Designing an antibody Fv against a DUF86 domain-containing protein

The target was a DUF86 domain-containing protein, given as this sequence: MSREYNLYLRDILEAIGRINRYTRGMNYEEFLANDLVQGGVIRNLMVIGEAVKLIPEPLKCEHADISWRKIAGMRDILIHAYFGIHNEII

The starting Fv, numbered sequentially along each chain, was: VH: EVQLVQSGGGLVKPGGSLRLSCAASGITFSYSIMSWVRQAPGKGLEWVSVIFVGDYINYADSVKGRFTISRDNSKNTLYLQMNSLRAEDTAVYYCARIYFWFFQATYFDYWGQGTLVTVSS VL: DIQMTQSPSSLSASVGDRVTITCRASQSIGNELNWYQQKPGKAPKLLIYAASNLQSGVPSRFSGSGSETEFTLTISSLHPDDFATYYCQQDDSLTSYTFGQGTKVEIK

Structure prediction before any mutation:
């Protein structure tokens, strides 16, 4: 059972790593002008948001190095932020 | 140059209402995360509310049900509608922008000049 | 709710002194802590973000350290311009924020 949850933890950590790589060296204005990077970031936030739903609370406590509350906040606003950004660009 | 210019404060009786305004320039307002933070006289900073790009909103427990944050992107203006005001709501109110950079940084980077709200009989 | 407790509430120090301010979170917040300086009649100014990162334009005598629940702001050699109130602030959640109660630094 705990081994299955390690796959979800790995998916979360890999998605965070991808977001960090995609946004490296960018400022806020460059990010807002780059819909390809925005799409990549949103996709990985969705991966994180789905995987987090499958992580039991005791396992989250064991991994205090992960910003679980920030991840939950991003999940709560993810779709609205994406649609807001995308609609204004289009 | 970024500017957040506030207006709308004043003296009001308990149970009354006020609307605070914060006009932004020098930022891309429609993509900005905006917030209200207050400071009672001689006291510390207290977060009040946040509004995100997609209009996701949250409030501090102390103001839920009485305060409403909103924005008008066509006017680059943030609002705080304060209803059912109490003496403990007396404070300088700041509007602020939250800088957000995913998992690396989140902080209040630009602040308005502050607007005093006094709730007194 | 995450509570932030600063210590001391106030202190008096002389120019040139080393000053240390601590901030304790009621729950682990990783490194999701910022420090602000506020002078009377002014809005706060960011000093440190993500526990230890110095904001651009902030003098190098300011430093931050700590993680999880215990955080420290250090001023290595106090300047007259450093007379102010200092606040820690957690950003562990995008949807809510909490400030410490503040630490007033007075020049002796």
């Amino acid at each position: 059972m705990s081994r299955e949850y390690n796959l979800y933890l790995r998916d979360i950590l890999e998605a965070i790593g991808r977001i960090n790589r995609y946004t490296r060296g960018m400022n806020y204005e460059e990010f807002l002008a780059n819909d390809l990077v925005q799409g990549g970031v949103i996709r990985n936030l969705m991966v994180i948001g789905e995987a987090v739903k499958l992580i039991p609370e005791p396992l989250k406590c064991e991994h205090a190095d992960i910003s679980w509350r920030k991840i939950a906040g991003m999940r709560d606003i993810l779709i609205h932020a994406y649609f807001g950004i995308h609609n204004e660009i289009i | 140059e970024v500017q957040l210019v506030q207006s709308g404060g004043g003296l009001v009786k308990p149970g009354g209402s006020l609307r605070l305004s914060c006009a932004a320039s020098g930022i891309t307002f429609s993509y900005s995360i905006m917030s209200w933070v207050r400071q009672a006289p001689g006291k510390g900073l207290e977060w009040v509310s946040v509004i995100f790009v997609g209009d996701y909103i949250n409030y501090a427990d102390s103001v839920k049900g009485r305060f409403t944050i909103s924005r008008d992107n066509s006017k680059n203006t943030l609002y705080l509608q304060m209803n059912s005001l109490r003496a403990e709501d007396t404070a300088v109110y700041y509007c602020a922008r939250i800088y957000f950079w995913f998992f690396q940084a989140t902080y209040f980077d630009y602040w308005g000049q502050g607007t005093l709200v006094t709730v007194s009989s | 709710d995450i509570q932030m407790t600063q210590s001391p509430s106030s202190l008096s120090a002389s120019v040139g002194d080393r000053v240390t301010i601590t901030c304790r979170a009621s729950q682990s917040i990783g490194n999701e802590l910022n420090w602000y300086q506020q002078k009377p009649g002014k809005a706060p100014k960011l000093l440190i973000y993500a526990a230890s990162n110095l904001q651009s334009g902030v003098p190098s005598r300011f430093s931050g350290s700590g993680s999880e629940t215990e955080f420290t702001l250090t001023i290595s050699s106090l300047h007259p311009d450093d007379f102010a109130t200092y606040y820690c602030q957690q950003d562990d959640s995008l949807t809510s924020y909490t400030f410490g109660q503040g630490t007033k630094v007075e020049i002796k």

None of these binders was ever made or tested, so every structure and binding effect here is a prediction.

Variant 1. Heavy-chain Tyr56 to Ala, together with heavy-chain Phe100 to Val, ranked worse than the starting design, which was retained. Tyr56 in CDR-H2 had grazed target Asp76, and Phe100 in CDR-H3 had rested against target Met74. With both rings gone, the Fv could not be placed reliably on the target. Lost nonpolar contact may have been the cause, but neither swap could be blamed individually.

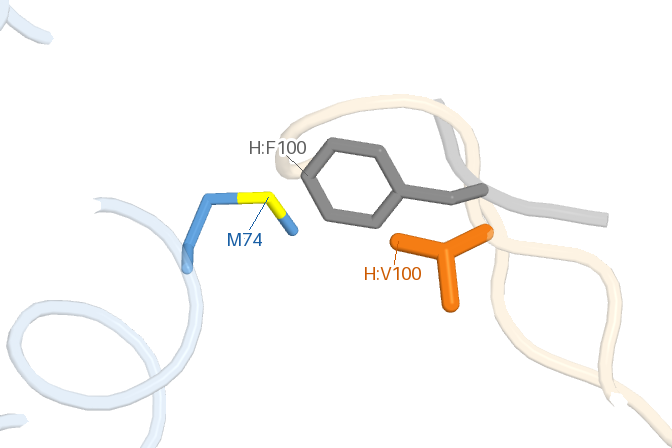
Heavy-chain Phe100 to Val beside target Met74, with the old side chain in gray, the new one in orange and the target in blue. In every panel, a dashed line is a polar contact in that particular model; the discussion ignores those that don't recur across predictions.

Variant 2. Heavy-chain Tyr31 to Arg, in CDR-H1, ranked about level with the starting design and was not kept. The arginine still leaned on target Leu32, but traded a backbone hydrogen bond to target Tyr28 for hydrogen bonds to target Gln38 and the backbone of target Phe83. Elsewhere, heavy-chain Arg97 gained a salt bridge with target Glu29, while light-chain Asp92 lost its backbone bond with target Lys70. Gains and losses seemed to cancel.

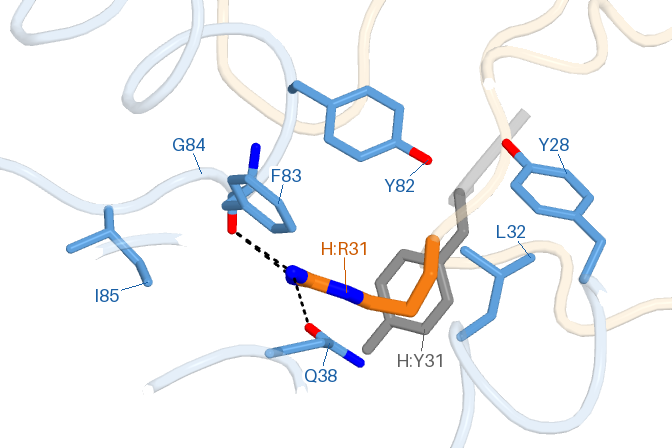
Heavy-chain Tyr31 to Arg, with target Tyr28, Leu32, Gln38 and Phe83.

Variant 3. Light-chain Asp92 to Tyr, in CDR-L3, was predicted to destabilize the starting complex severely and was dropped. The aspartate had formed a salt bridge with target Arg69 and a backbone hydrogen bond with target Lys70. No trustworthy pose emerged with tyrosine, which suggested that this particular design relied on a negative charge facing that basic patch.

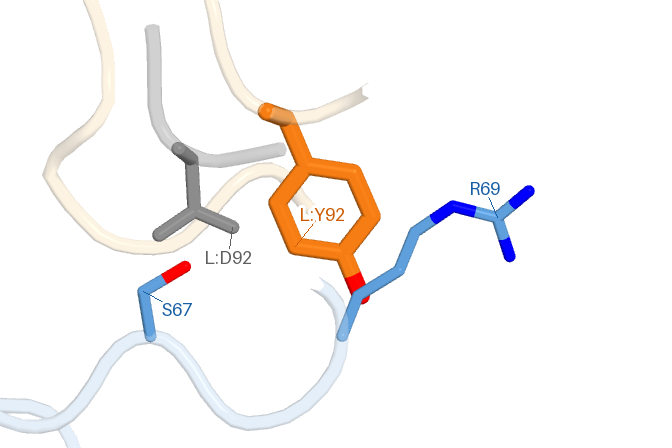
Light-chain Asp92 to Tyr, with target Ser67 and Arg69.

Variant 4. With heavy-chain Phe100 to Arg, the Fv ranked far worse, so the starting design remained the best design so far. The phenylalanine had lain against target Met74, whereas the arginine variant gave no dependable picture of the complex. A likely reason was the cost of pulling a charged group out of water and into nonpolar surroundings.

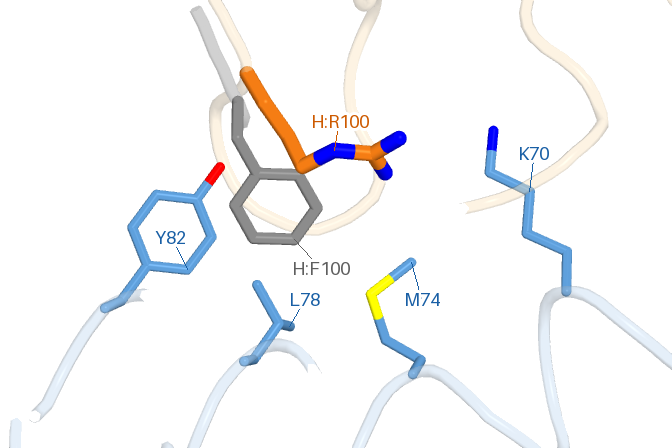
Heavy-chain Phe100 to Arg among target Lys70, Met74, Leu78 and Tyr82.

Variant 5. Light-chain Asn31 to Ser, in CDR-L1, was expected to help, and it was carried forward. The asparagine had made no lasting contact, and the serine only brushed target Asp65 and Ser67. The gains appeared in the heavy chain, where Phe100 and Phe102 reached target Leu78 and Gln104 met target Asn20. The smaller side chain may have let the Fv settle differently, though its own contacts did not explain the improvement.

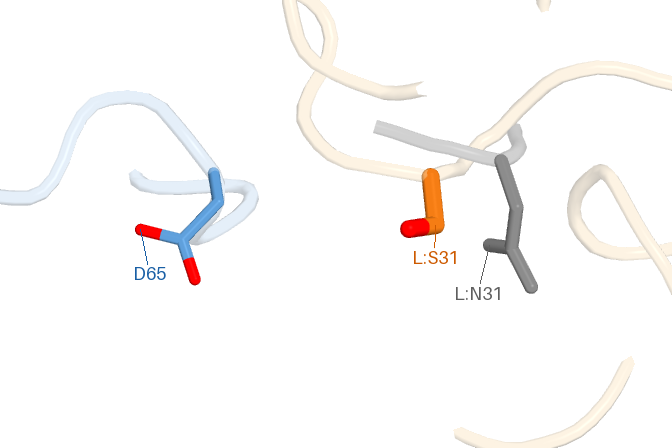
Light-chain Asn31 to Ser near target Asp65.

Variant 6. Heavy-chain Phe100 to Leu and Trp101 to Leu were jointly predicted to stabilize the complex, and both joined the best design so far. The pose shifted. Phe100 had touched target Met74, Leu78 and Tyr82, but Leu100 sat against target Tyr28 and bonded to it backbone to backbone. Trp101 had spread across target Thr23, Met26, Asn27, Tyr28 and Phe31, while Leu101 followed the target loop from Gly25 to Asn27. Heavy-chain Ile33 also reached target Tyr28. Smaller hydrophobic side chains plausibly let CDR-H3 approach the target backbone, although the credit belonged to the pair.

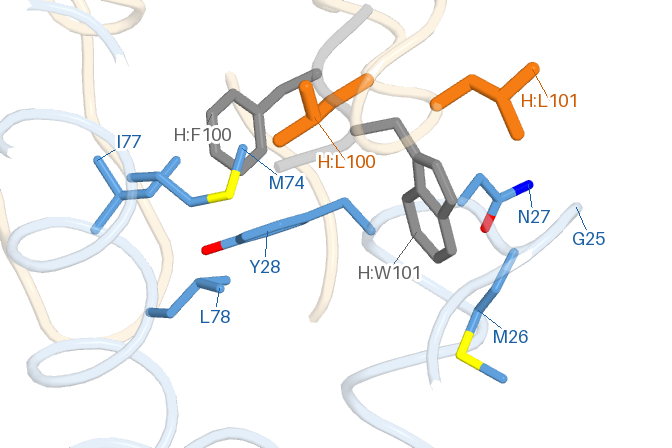
Heavy-chain Phe100 to Leu and Trp101 to Leu, with target Gly25 through Tyr28, Met74, Ile77 and Leu78.

Variant 7. Light-chain Glu32 to Gly, in CDR-L1, was predicted to be harmless but no improvement, so the glutamate stayed. Its salt bridge with target Lys70 vanished, and glycine made no consistent contact. However, heavy-chain Phe103 now lay against that lysine, and light-chain Thr95 met target Ile77. Either such contacts compensated or the salt bridge had contributed little.

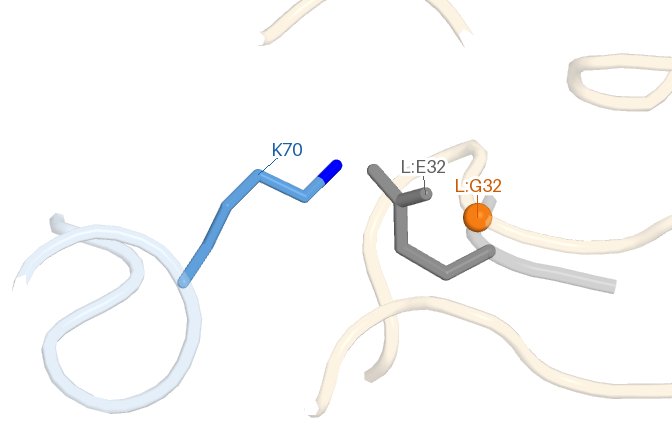
Light-chain Glu32 to Gly beside target Lys70.

Variant 8. Light-chain Ser28 to Trp, also in CDR-L1, left the ranking essentially unchanged and was set aside. The serine had made a backbone hydrogen bond to target Arg69, whereas the tryptophan merely skimmed target Ala64, Asp65 and Ser67. The large ring apparently found room on this mostly polar surface but no pocket to fill.

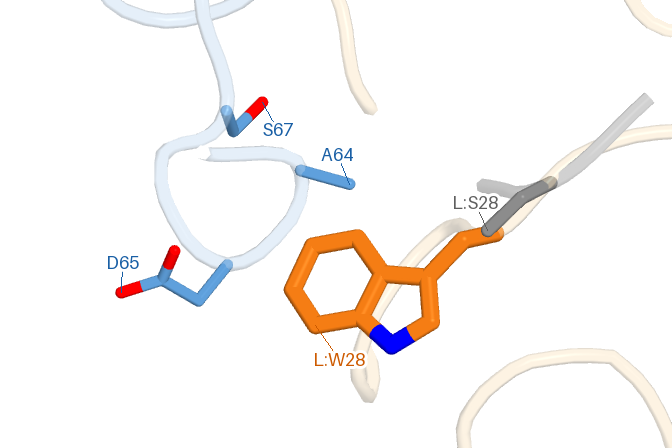
Light-chain Ser28 to Trp, with target Ala64, Asp65 and Ser67.

Variant 9. Heavy-chain Gly54 to Tyr, in CDR-H2, was expected to hurt and was discarded. The glycine had only fleetingly met target His80, Ala81 and Gly84. The tyrosine contacted target Gly84, Ile85 and Glu88, with a hydrogen bond to Glu88 and a backbone one to His80. Next door, however, heavy-chain Val53 lost its backbone bond to target Tyr28, and heavy-chain Tyr31 parted from target Ile85. The added bulk may have disturbed interactions worth more than those it created.

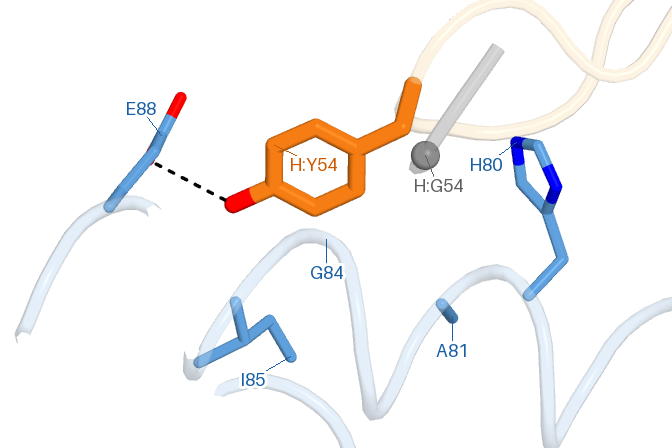
Heavy-chain Gly54 to Tyr among target His80, Ala81, Gly84, Ile85 and Glu88.

Variant 10. Heavy-chain Phe102 to Ile, in CDR-H3, ranked better and became part of the best design so far. The isoleucine gave up target Tyr28 but preserved the contacts with target Thr23, Asn27, Phe31, Met74 and Leu78, along with the backbone bond to target Met26. Heavy-chain Leu100 now reached target Met74 and Ile77, and heavy-chain Phe103 gained a backbone hydrogen bond to target Lys70. The compact side chain probably let its neighbors fit more closely, outweighing a lost salt bridge between heavy-chain Arg97 and target Glu29.

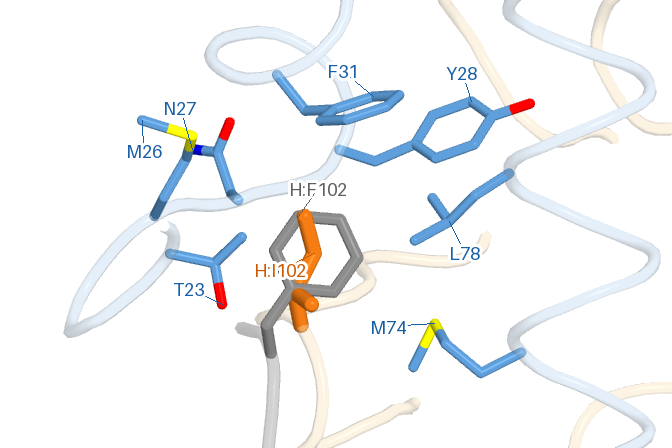
Heavy-chain Phe102 to Ile, with target Thr23, Met26, Asn27, Tyr28, Phe31, Met74 and Leu78.

Variant 11. Light-chain Leu94 to Gly, in CDR-L3, was expected neither to help nor to hurt, and the leucine was retained. It had rested on target Lys70 and Met74, while glycine scarcely reached target Ile77. Neighboring light-chain Thr95 picked up target Gly73. Despite its place in the interface, the leucine side chain appeared dispensable.

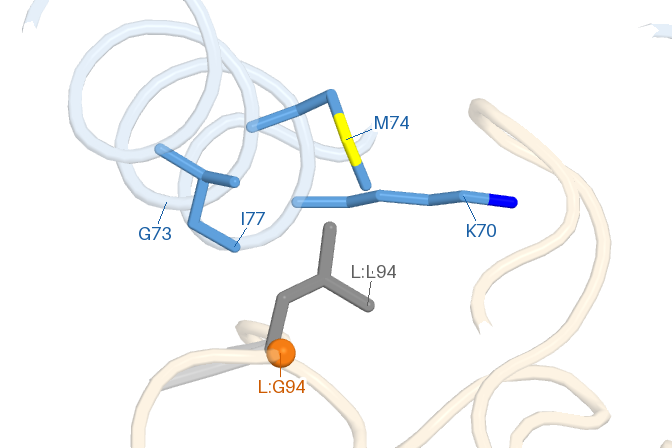
Light-chain Leu94 to Gly, with target Lys70, Gly73, Met74 and Ile77.

Variant 12. Heavy-chain Thr28 to Ile, in CDR-H1, and light-chain Ser93 to Gly, in CDR-L3, together roughly matched the best design so far, and neither was adopted. Lacking a hydroxyl, isoleucine lost the threonine's hydrogen bond to target Glu29. The glycine, like the serine, made only glancing contact around target Arg69 and Gly73. The hydrogen bond seemed to matter little, unless one swap masked the other.

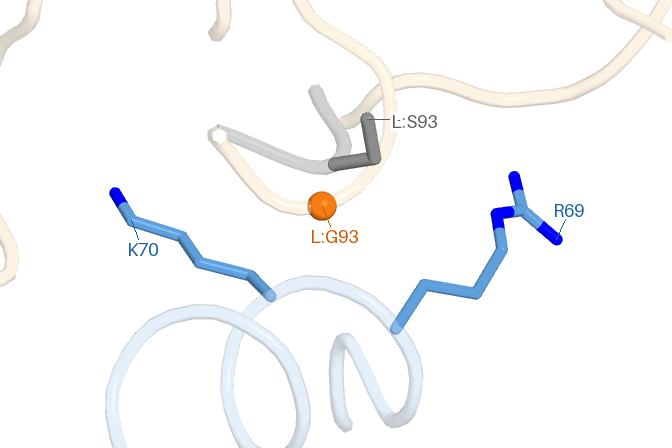
Light-chain Ser93 to Gly near target Arg69 and Lys70.

Variant 13. Light-chain Thr95 to Val, in CDR-L3, was predicted to be neutral and was not taken forward. Valine, similar in shape but with a methyl in place of the hydroxyl, stayed on target Ile77 and added target Gly73. Heavy-chain Leu100 meanwhile lost touch with that same Ile77, perhaps offsetting any gain.

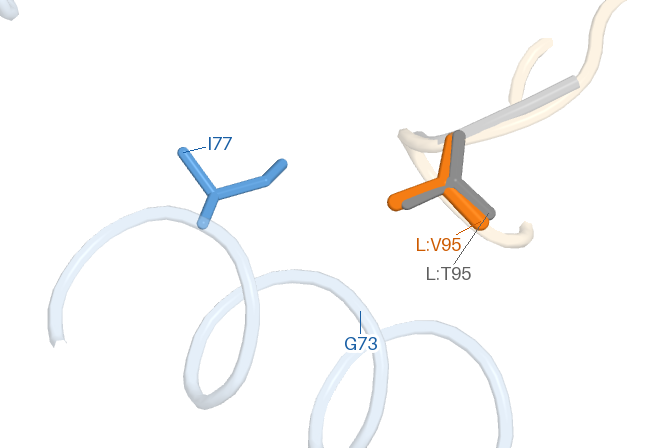
Light-chain Thr95 to Val beside target Gly73 and Ile77.

Variant 14. Combining heavy-chain Leu100 to Val with light-chain Leu94 to Tyr was predicted to be harmful, so both leucines stayed. Valine preserved the contact and backbone bond with target Tyr28 but fell short of target Met74 and Ile77. Tyrosine touched target Lys70 and Met74, as leucine had. Heavy-chain Phe103 also lost its hold on target Lys70, and light-chain Gln27 its hydrogen bond to target Arg69. Valine's shorter reach was a plausible cause, but the tyrosine's bulk could not be ruled out.

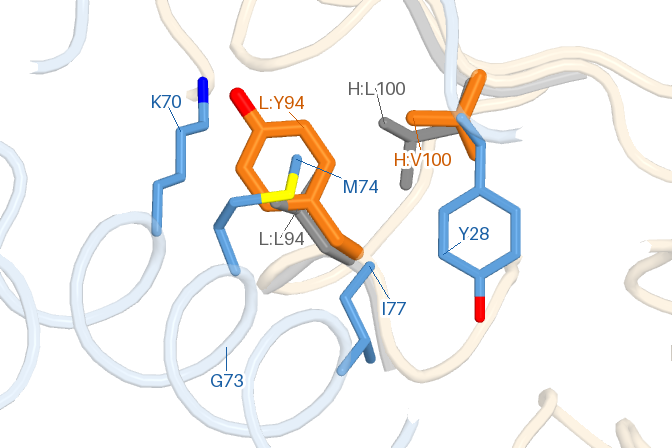
Heavy-chain Leu100 to Val and light-chain Leu94 to Tyr, with target Tyr28, Lys70, Gly73, Met74 and Ile77.

Variant 15. Light-chain Asp92 to Tyr, this time made on the best design so far, ranked about the same and was not kept. The salt bridge with target Arg69 gave way to tyrosine lying against the arginine, and light-chain Gln27 and Ser28 lost their hydrogen bonds to it. The same swap had ranked far worse in variant 3. The swaps accepted since then may have anchored the Fv well enough to make this charge pair less important.

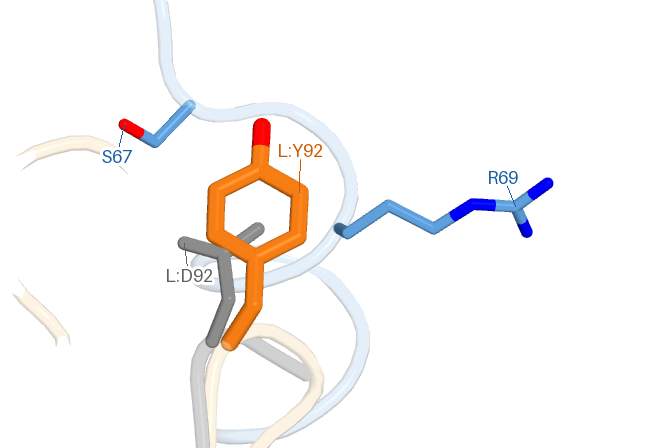
Light-chain Asp92 to Tyr beside target Ser67 and Arg69.

The best design overall was variant 10, which carried light-chain Asn31 to Ser and heavy-chain Phe100 to Leu, Trp101 to Leu and Phe102 to Ile. It ranked far better than the start, and its interface was predicted with confidence.

Its sequence was: VH: EVQLVQSGGGLVKPGGSLRLSCAASGITFSYSIMSWVRQAPGKGLEWVSVIFVGDYINYADSVKGRFTISRDNSKNTLYLQMNSLRAEDTAVYYCARIYLLIFQATYFDYWGQGTLVTVSS VL: DIQMTQSPSSLSASVGDRVTITCRASQSIGSELNWYQQKPGKAPKLLIYAASNLQSGVPSRFSGSGSETEFTLTISSLHPDDFATYYCQQDDSLTSYTFGQGTKVEIK

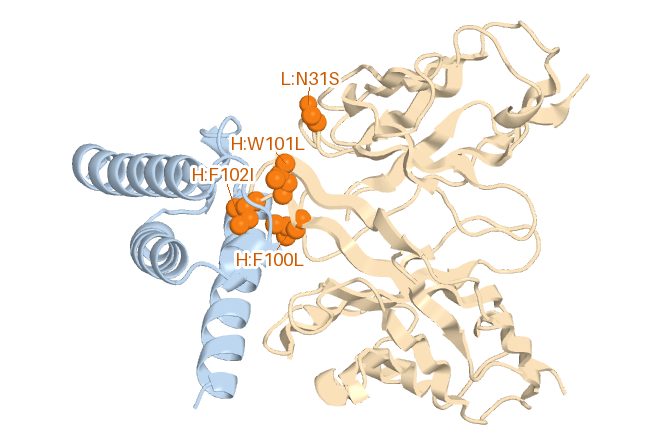
The whole final complex, with the target in pale blue, the binder in pale orange and the side chains that differ from the start as orange spheres.

Against this target, the predictions favored a hydrophobic CDR-H3 with medium-sized aliphatic side chains at heavy-chain positions 100 to 102. Leu100 spanned target Tyr28, Met74 and Ile77, Leu101 lined the target's Gly25 to Asn27 loop, and Ile102 sat among target Thr23, Phe31, Met74 and Leu78. Heavy-chain Phe103 covered target Ile19, Lys70 and Met74, and backbone hydrogen bonds tied this stretch to target Met26, Tyr28 and Lys70.

In the light chain, the predictions preferred serine to asparagine at position 31. Acidic light-chain Glu32 and Asp92 complemented target Lys70 and Arg69, although each could be replaced singly once CDR-H3 had been reshaped. The changes to avoid were arginine at heavy-chain 100, the paired swaps that put valine there, and a bulky ring in place of heavy-chain Gly54. Overall, the predictions favored side chains that let the neighboring residues fit over those that simply added contacts of their own.